# An antibody Fv against the electron transfer subunit of dihydroorotate dehydrogenase B

The target was the FAD-binding FR-type domain of the electron transfer subunit of probable dihydroorotate dehydrogenase B (NAD(+)) from Methanopyrus kandleri.

Target sequence: VKPIPAEVVENREECERTIVLRLRPERPIRWEPGQFLMLGISGVDEKPMAFSGGDDREFELTIEIVGPFTERCADLEPGDVVWVRGPYGKPFEV

Starting Fv, numbered sequentially along each chain: VH: QVQLVQSGAEVKKPGSSVKVSCKASGGTFNRKRINWVRQAPGQGLEWMGGILPLFGTKNYAQKFQGRVTITADKSTSTAYMELSSLRSEDTAVYYCARLSWIVGAPGFYLDVWGQGTTVTVSS VL: QSVLTQPPSASGTPGQRVTISCSGSSSFMGTRYINWYQQLPGTAPKLLIYDNNQRASGVPDRFSGSKSGTSASLAISGLQSEDEADYYCAATADDSLDVVFGGGIKLTVL

Predicted starting complex, target first:
């Protein structure tokens, strides 16, 4: 699956070593709780991130800062463009 | 237009400590790692360590582990480097530098450097 | 022993092209991106090239970088007297953001 661009809408501190990114993809991505997407920001690497809120037009990822990739995530500013592909994984069962 | 401005030159005795400051202006401070690099007279650049101010997470070069303490104060946009148990070979210019990257590009690099702080250790 | 190795010096004459080298082990150089810093006498270092071959803002296009195998190179065409400086290659560690510098090379413009 080809990645699509998404605009960073917000990058906020959530708690110690944790941020929330809010993204607006170029086209809607329909997802369900328990699924993940692949987030790419460096041009050579991408990482799985769980959806943590929002809808198909604007959604949130909650990210723990644990290494170089996630430090890049912490440094993103509103208006930056990242690359996403998904959703992947099985939704939570009721 | 981010600038890093460092504290002034210091003369110290062996066995003492020095604390150098690095104040950021003209841009965001919290979300980019601030690094410390020293240069002894006539020598090359030597990385000492860095800090991500947002969460206070640090990385130190093995050579300096146990002697260097790097901190940041988000309220003043200032990073600090303290080197203890000074020896004559610690005589050097100490630089702070900001680690940066560009969205869509693979690497990290030091894009902004402070002017340097000369520390002289002599008896 | 430096992880990144540079010759201690190089020289050239005005108007010519000079190439400055930086090498490392295959395990270190494999996926890492090489940056270049210029340090003019008495000043702080300045970013010149990042990600092997990308010029920093304001850097003239006569400066170029490349990387092949275990070697990285900085080329300066149209050499000028103000290019006399120390040049450092550098990289970050893939998993920790530790910074590694080469030993530096003094470029003399004759």
């Amino acid at each position: 699956v080809k990645p699509i661009p998404a605009e960073v809408v917000e990058n906020r501190e959530e708690c110690e070593r944790t941020i929330v990114l809010r993204l607006r993809p170029e086209r809607p991505i329909r997802w369900e709780p328990g699924q993940f997407l692949m987030l790419g920001i460096s041009g050579v690497d991408e990482k799985p991130m769980a959806f943590s809120g929002g809808d198909d037009r604007e959604f949130e990822l909650t990210i723990e800062i644990v290494g170089p990739f996630t430090e890049r995530c912490a440094d993103l500013e509103p208006g930056d463009v990242v690359w996403v592909r998904g959703p992947y994984g099985k939704p939570f069962e009721v | 237009q981010v600038q890093l401005v460092q504290s002034g030159a210091e003369v110290k005795k062996p066995g003492s400590s020095v604390k150098v400051s690095c104040k950021a202006s003209g841009g965001t401070f919290n979300r980019k790692r601030i690094n410390w690099v020293r240069q002894a007279p006539g020598q090359g650049l030597e990385w000492m360590g860095g800090i991500l101010p947002l969460f206070g997470t640090k990385n130190y070069a093995q050579k300096f582990q146990g002697r260097v303490t790097i901190t940041a104060d988000k309220s003043t946009s200032t990073a600090y480097m303290e080197l203890s148990s000074l020896r004559s070979e610690d005589t050097a210019v100490y630089y702070c530098a900001r680690l940066s990257w560009i969205v869509g590009a693979p690497g990290f690099y030091l894009d902004v450097w402070g002017q340097g702080t000369t520390v002289t250790v002599s008896s | 022993q430096s992880v990144l190795t540079q010759p201690p010096s190089a020289s050239g004459t005005p108007g010519q092209r000079v190439t400055i080298s930086c090498s490392g082990s295959s395990s270190f150089m494999g996926t890492r991106y090489i940056n270049w810093y210029q340090q003019l006498p008495g000043t702080a270092p300045k970013l010149l090239i990042y990600d092997n071959n990308q010029r920093a803002s304001g850097v003239p296009d006569r400066f170029s970088g490349s990387k092949s195998g275990t070697s990285a190179s900085l080329a300066i065409s149209g050499l000028q007297s103000e290019d006399e400086a120390d040049y450092y290659c550098a990289a970050t560690a893939d998993d920790s953001l530790d910074v590694v510098f080469g030993g530096g090379i003094k470029l003399t413009v004759l």

All structures and binding effects here were computed, not measured, so read them as predictions.

## CDR-H2 and heavy-chain position 108

The first mutant carried heavy-chain T57L in CDR-H2, where threonine had rested against target R17. The substitution was predicted to enhance affinity. Leucine kept that contact and also reached target I65, while heavy-chain F55 gained target T18 and CDR-H3 lost contact with target V44 and D80. A longer, nonpolar side chain probably covered I65 and the aliphatic stem of R17 better. This mutant became the reference, the design on which further substitutions were built and against which they were judged.

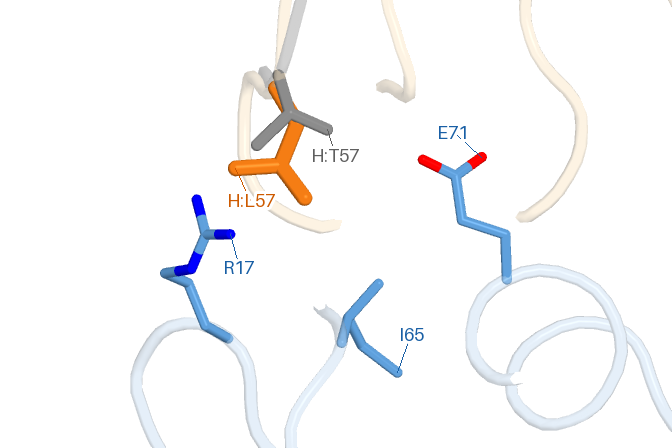
Heavy-chain T57L, with the old side chain in gray, the new one in orange, and target R17, I65 and E71 in blue. Only one of the repeated predictions is pictured each time, with dashes for its possible hydrogen bonds; a bond that most other predictions lack is treated as absent in the text.

Heavy-chain L57W replaced the leucine lying against target R17 and I65 with tryptophan. Grafting it onto the reference greatly loosened the predicted grip on the target. The mutant could not be placed reliably, so its contacts were unknown, though the indole may simply have been too large for the site. L57 stayed.

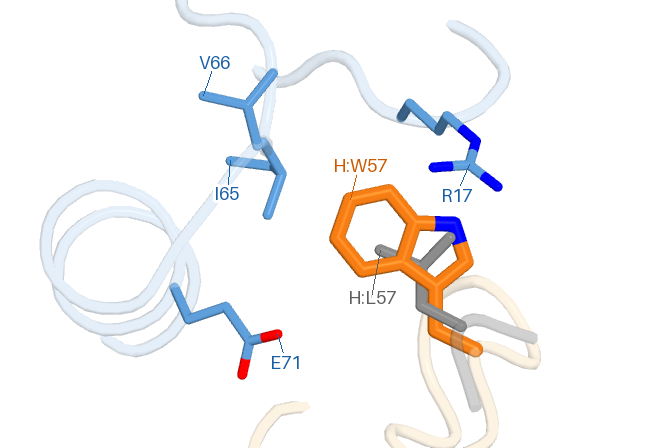
Heavy-chain L57W with target R17, I65, V66 and E71.

Heavy-chain L54D+F108M changed a CDR-H2 leucine that touched target E13 and a CDR-H3 phenylalanine that touched target R72. The computed outcome was a less stable complex, and the pair was dropped. M108 still met R72, but D54 hardly reached E13, and heavy-chain F55 lost target E16 and T18. Repulsion between D54 and E13 was a plausible cause, although neither substitution was tested alone.

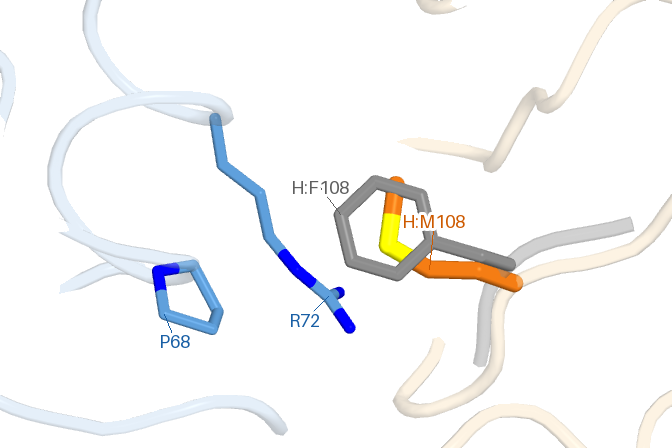
Heavy-chain F108M with target P68 and R72.

Heavy-chain L52R put a positive charge where leucine had leaned on E71, in a target helix. The model rated it a strongly affinity-reducing change, and L52 was kept. The arginine formed salt bridges with target E71 and D75, hydrogen-bonded to the E71 backbone and touched A74. However, heavy-chain K32 lost its own salt bridge to D75, and heavy-chain R31 lost its bond to the A74 backbone. The new side chain apparently competed with CDR-H1 for partners that were already engaged.

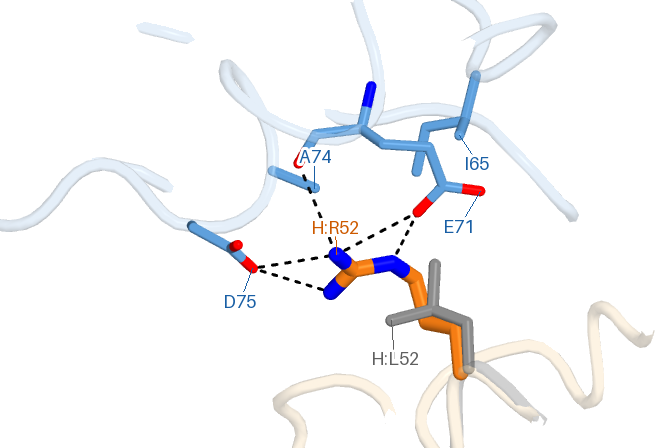
Heavy-chain L52R with target I65, E71, A74 and D75.

Heavy-chain L52G+F108S shrank the residues that lay against target E71 and R72, respectively. Adding the pair to the reference loosened its modelled grip sharply, so it was set aside. Both new residues only grazed those partners. Contacts shifted elsewhere too, with heavy-chain L57 reaching E71 and heavy-chain R31 losing a hydrogen bond to target N11. Lost nonpolar cover over the helix probably mattered, but the cost could not be divided between the substitutions.

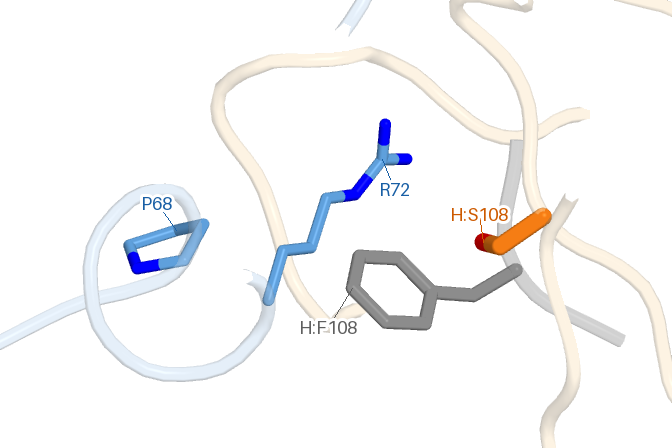
Heavy-chain F108S with target P68 and R72.

## Heavy-chain positions 104 and 57

Heavy-chain G104A added a methyl group to a CDR-H3 glycine that only brushed target S42 and G43. The predicted stability of the complex was essentially unchanged. Alanine likewise made only glancing contact with S42, suggesting that the methyl had room but little to bury against. The reference kept glycine.

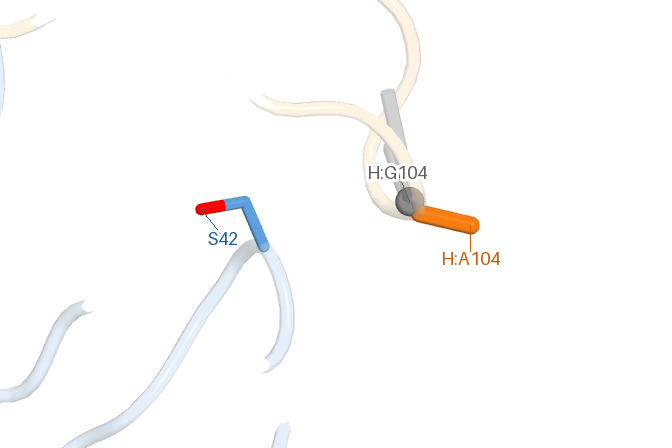
Heavy-chain G104A with target S42.

Heavy-chain L57Y exchanged the leucine against target R17 and I65 for tyrosine. This was predicted to reduce affinity greatly, and it was not kept. Tyrosine retained both contacts and added hydrogen bonds to R17 and the I65 backbone, so the contacts alone did not explain the loss. Together with the tryptophan mutant, it suggested that this position accommodated aromatic bulk poorly.

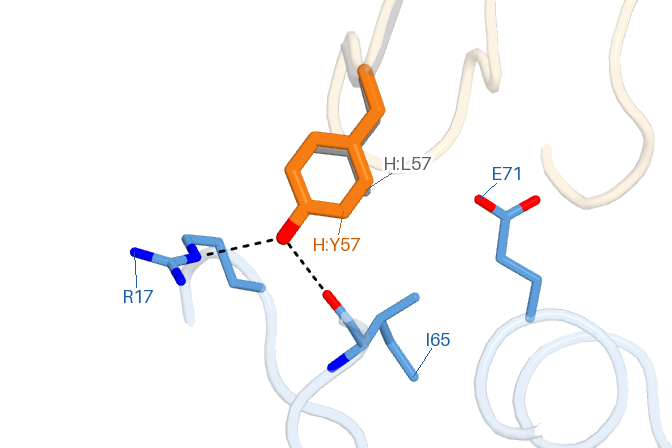
Heavy-chain L57Y with target R17, I65 and E71.

Heavy-chain L57T+G104T restored threonine in place of the leucine touching target R17 and I65, and replaced the glycine near target S42 and G43. On the reference, the pair made the computed grip far weaker and was discarded. T57 no longer reached I65, T104 scarcely met S42, and heavy-chain framework residue K74 lost its salt bridge to target E13. Threonine had already ranked below leucine at 57, and a branched residue at 104 may have added strain.

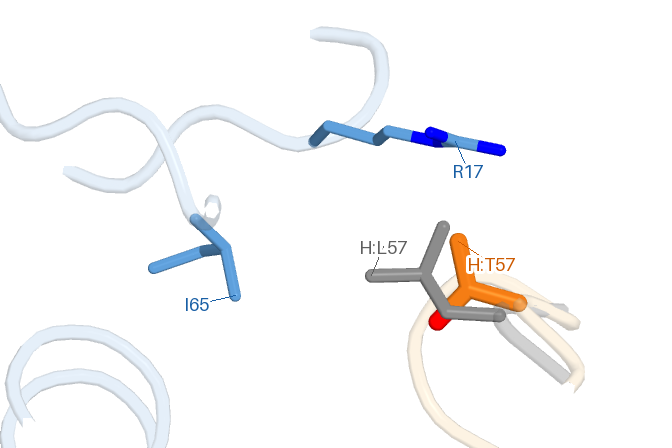
Heavy-chain L57T with target R17 and I65.

## The light-chain loop CDR-L3

Light-chain D94Y replaced an aspartate that made marginal contact with target P68. The outcome was a complex of about the same predicted stability. Tyrosine lay against target V44 and D45, and its backbone hydrogen-bonded to target R72. The added contacts brought no clear benefit, for reasons the structure did not reveal, and D94 remained.

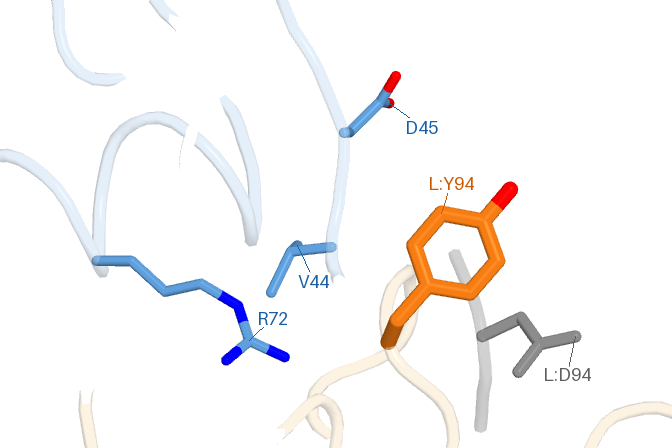
Light-chain D94Y with target V44, D45 and R72, with the old binder superimposed on the new pose.

Light-chain L97S put a small polar residue where leucine had touched target P68. The change was affinity-neutral in the prediction. Serine largely gave up P68 and heavy-chain F55 lost target T18, but the backbone of heavy-chain G104 and A105 gained hydrogen bonds to target I41, S42 and R72. Either these shifts balanced or the leucine had contributed little. The reference stayed as it was.

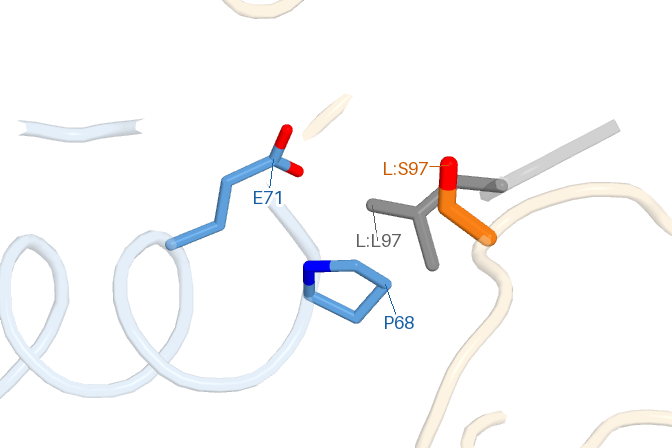
Light-chain L97S with target P68 and E71.

## The tip of CDR-H2, with CDR-H3 positions 102 and 108

Heavy-chain F55L+F108S removed two aromatic rings. F55 had nestled among target E13, E16, R17, T18, I19 and I65, while F108 had met target R72. Grafting the pair onto the reference severely weakened its expected grip, and both phenylalanines were retained. No dependable bound structure emerged. Leucine may have underfilled the F55 site, but F108S had also appeared in another much weaker mutant, so neither substitution could be singled out.

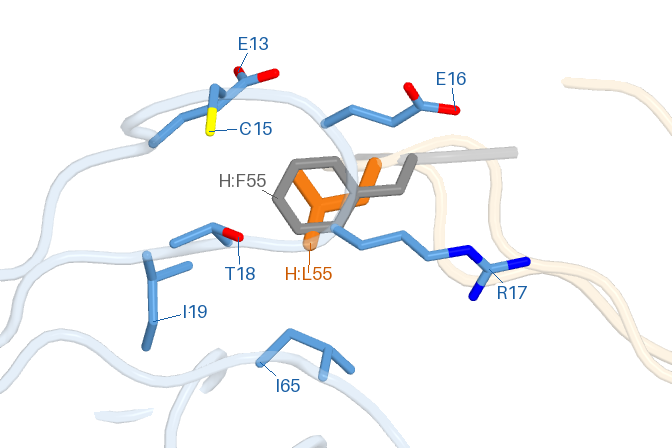
Heavy-chain F55L with target E13, C15, E16, R17, T18, I19 and I65.

Heavy-chain L54Y enlarged the leucine that sat against E13, on a target strand. The modelled result was a strongly destabilized complex, so L54 stayed. Tyrosine touched target E13 and A74 and hydrogen-bonded to the E13 backbone. Meanwhile, heavy-chain K74 lost its salt bridge to E13, heavy-chain R31 a hydrogen bond to target N11, and heavy-chain W101 its contact with target L76. The ring seemed to displace more useful interactions than it supplied.

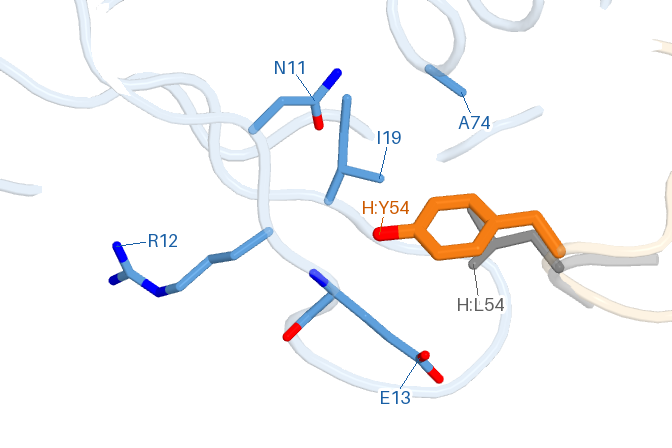
Heavy-chain L54Y with target N11, R12, E13, I19 and A74.

Heavy-chain L57I+I102T altered the leucine against target R17 and I65, along with a CDR-H3 isoleucine that had no consistent target partner. The pair was predicted to enhance affinity and became the reference. I57 touched the same residues as leucine had, and T102 also lacked a lasting contact. Heavy-chain V103 and F108 gained target S42 and P68, respectively, while heavy-chain W101 lost target L76. Isoleucine may have fitted more snugly, or threonine may have let CDR-H3 settle differently, but no mutant separated the two.

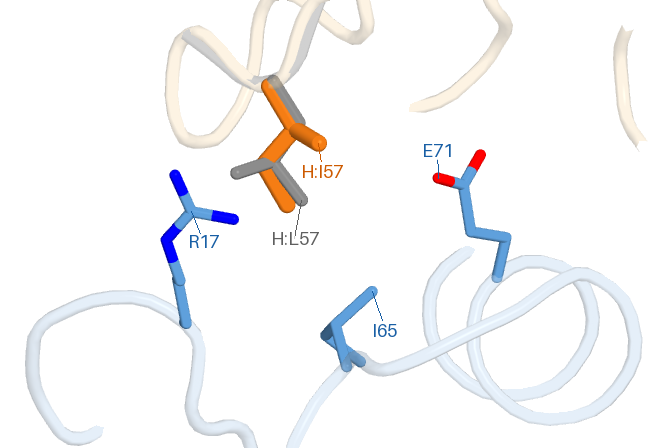
Heavy-chain L57I with target R17, I65 and E71.

Heavy-chain I57T+F108Y introduced hydroxyl groups where isoleucine had touched target R17 and I65 and phenylalanine had touched target P68 and R72. Placing both on the reference loosened its predicted grip, and neither was kept. Y108 added hydrogen bonds to R72 and the P68 backbone, but T57 lost I65. Among other shifts, CDR-H3 gained backbone bonds to target I41 and S42, while the salt bridge from heavy-chain K74 to target E13 disappeared. The loss fitted the earlier results for threonine at 57, leaving the tyrosine's own effect unresolved.

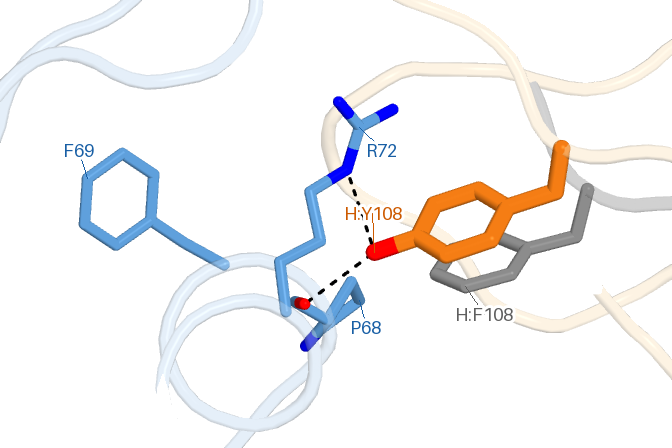
Heavy-chain F108Y with target P68, F69 and R72.

## The middle of CDR-H3

Heavy-chain P106E+G107L replaced a proline whose backbone hydrogen-bonded to target R72 and a glycine that skimmed the same residue. The computed outcome was a much less stable complex, and the pair was dropped. E106 traded the R72 bond for contact with target V44 and a hydrogen bond to its backbone, while L107 remained marginal. Heavy-chain V103 and G104 lost their hold on target S42, although heavy-chain W101 regained target L76. Proline and glycine often shape turns, so replacing both may have distorted the loop.

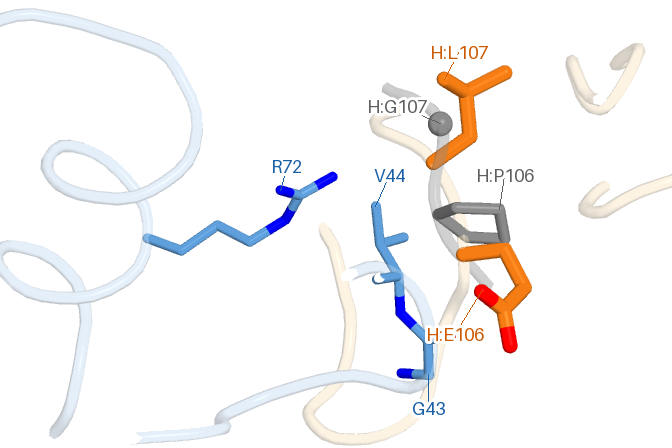
Heavy-chain P106E+G107L with target G43, V44 and R72.

Heavy-chain V103I added one carbon to a valine that rested on target S42. The prediction was an affinity-enhancing change. Isoleucine instead contacted target strand residues I41 and D80, and heavy-chain W101 recovered target L76. The extra reach probably improved nonpolar packing around I41 and L76. This mutant became the reference.

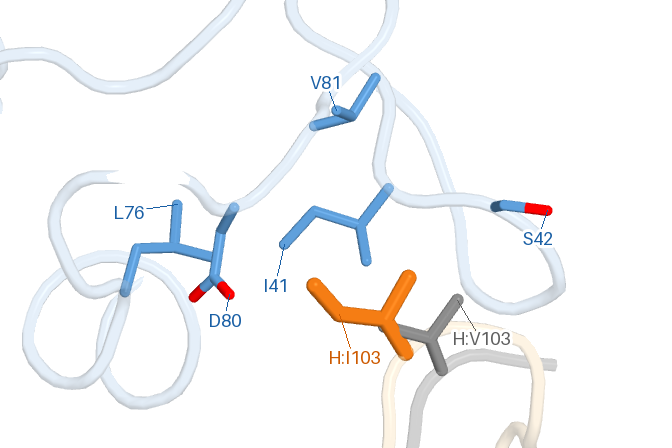
Heavy-chain V103I with target I41, S42, L76, D80 and V81.

Heavy-chain G107D placed a negative charge at the glycine that lightly touched target R72. Grafting it onto the reference weakened the modelled grip, so glycine stayed. Aspartate formed no salt bridge with R72, and neighbouring heavy-chain F108 lost target P68. The loop may have needed glycine's conformational freedom, in keeping with the earlier pair that included G107L.

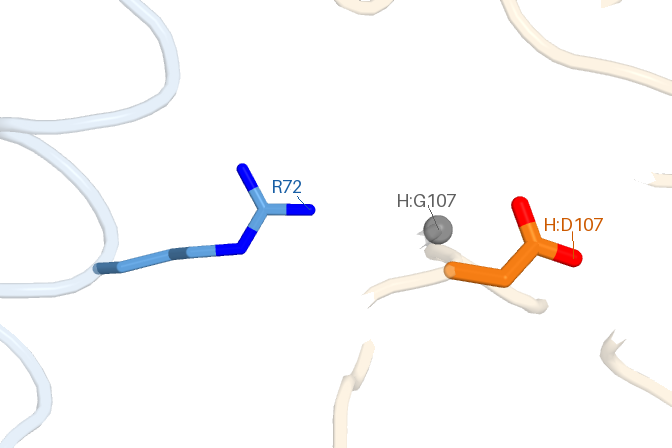
Heavy-chain G107D with target R72.

## The interface as a whole

The best design carried heavy-chain T57I+I102T+V103I relative to the start, with the light chain unchanged. It was predicted to bind far better than the starting Fv.

Final sequence: VH: QVQLVQSGAEVKKPGSSVKVSCKASGGTFNRKRINWVRQAPGQGLEWMGGILPLFGIKNYAQKFQGRVTITADKSTSTAYMELSSLRSEDTAVYYCARLSWTIGAPGFYLDVWGQGTTVTVSS VL: QSVLTQPPSASGTPGQRVTISCSGSSSFMGTRYINWYQQLPGTAPKLLIYDNNQRASGVPDRFSGSKSGTSASLAISGLQSEDEADYYCAATADDSLDVVFGGGIKLTVL

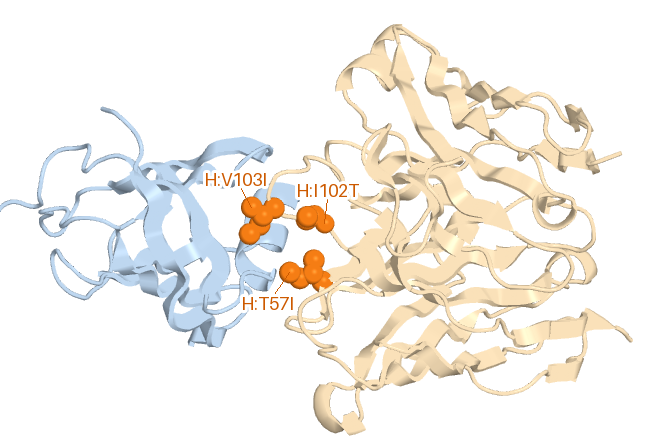
The final complex, with the target in pale blue, the binder in pale orange and the side chains that differ from the start as orange spheres.

The predictions favored an interface carried mainly by the heavy chain. In CDR-H2, they preferred a medium aliphatic residue, leucine or isoleucine, at 57 to span target R17 and I65. The best design also kept heavy-chain F55 against the target surface around I19, and leucines at 52 and 54. In CDR-H3, isoleucine was favored at 103, against target I41 and D80, and glycine at 107. Every mutant that replaced heavy-chain F55, P106 or F108 fared worse, although none of these was changed alone. Light-chain positions 94 and 97 tolerated the substitutions tried.

Other contacts were never varied, so their importance was inferred from the models. Heavy-chain W101 lay against target I41, R72, D75 and L76, and heavy-chain R31 hydrogen-bonded to target N11 and A74. Heavy-chain K32, R33 and K74 supplied positive charges for target D75, E71 and E13, respectively.

On the heavy chain, the predictions disfavored threonine or large aromatics at 57, tyrosine at 54, arginine at 52 and aspartate at 107. Extra hydrogen bonds and salt bridges often accompanied weaker predicted binding. What the models favored was modest aliphatic adjustment that left the existing charged contacts in place.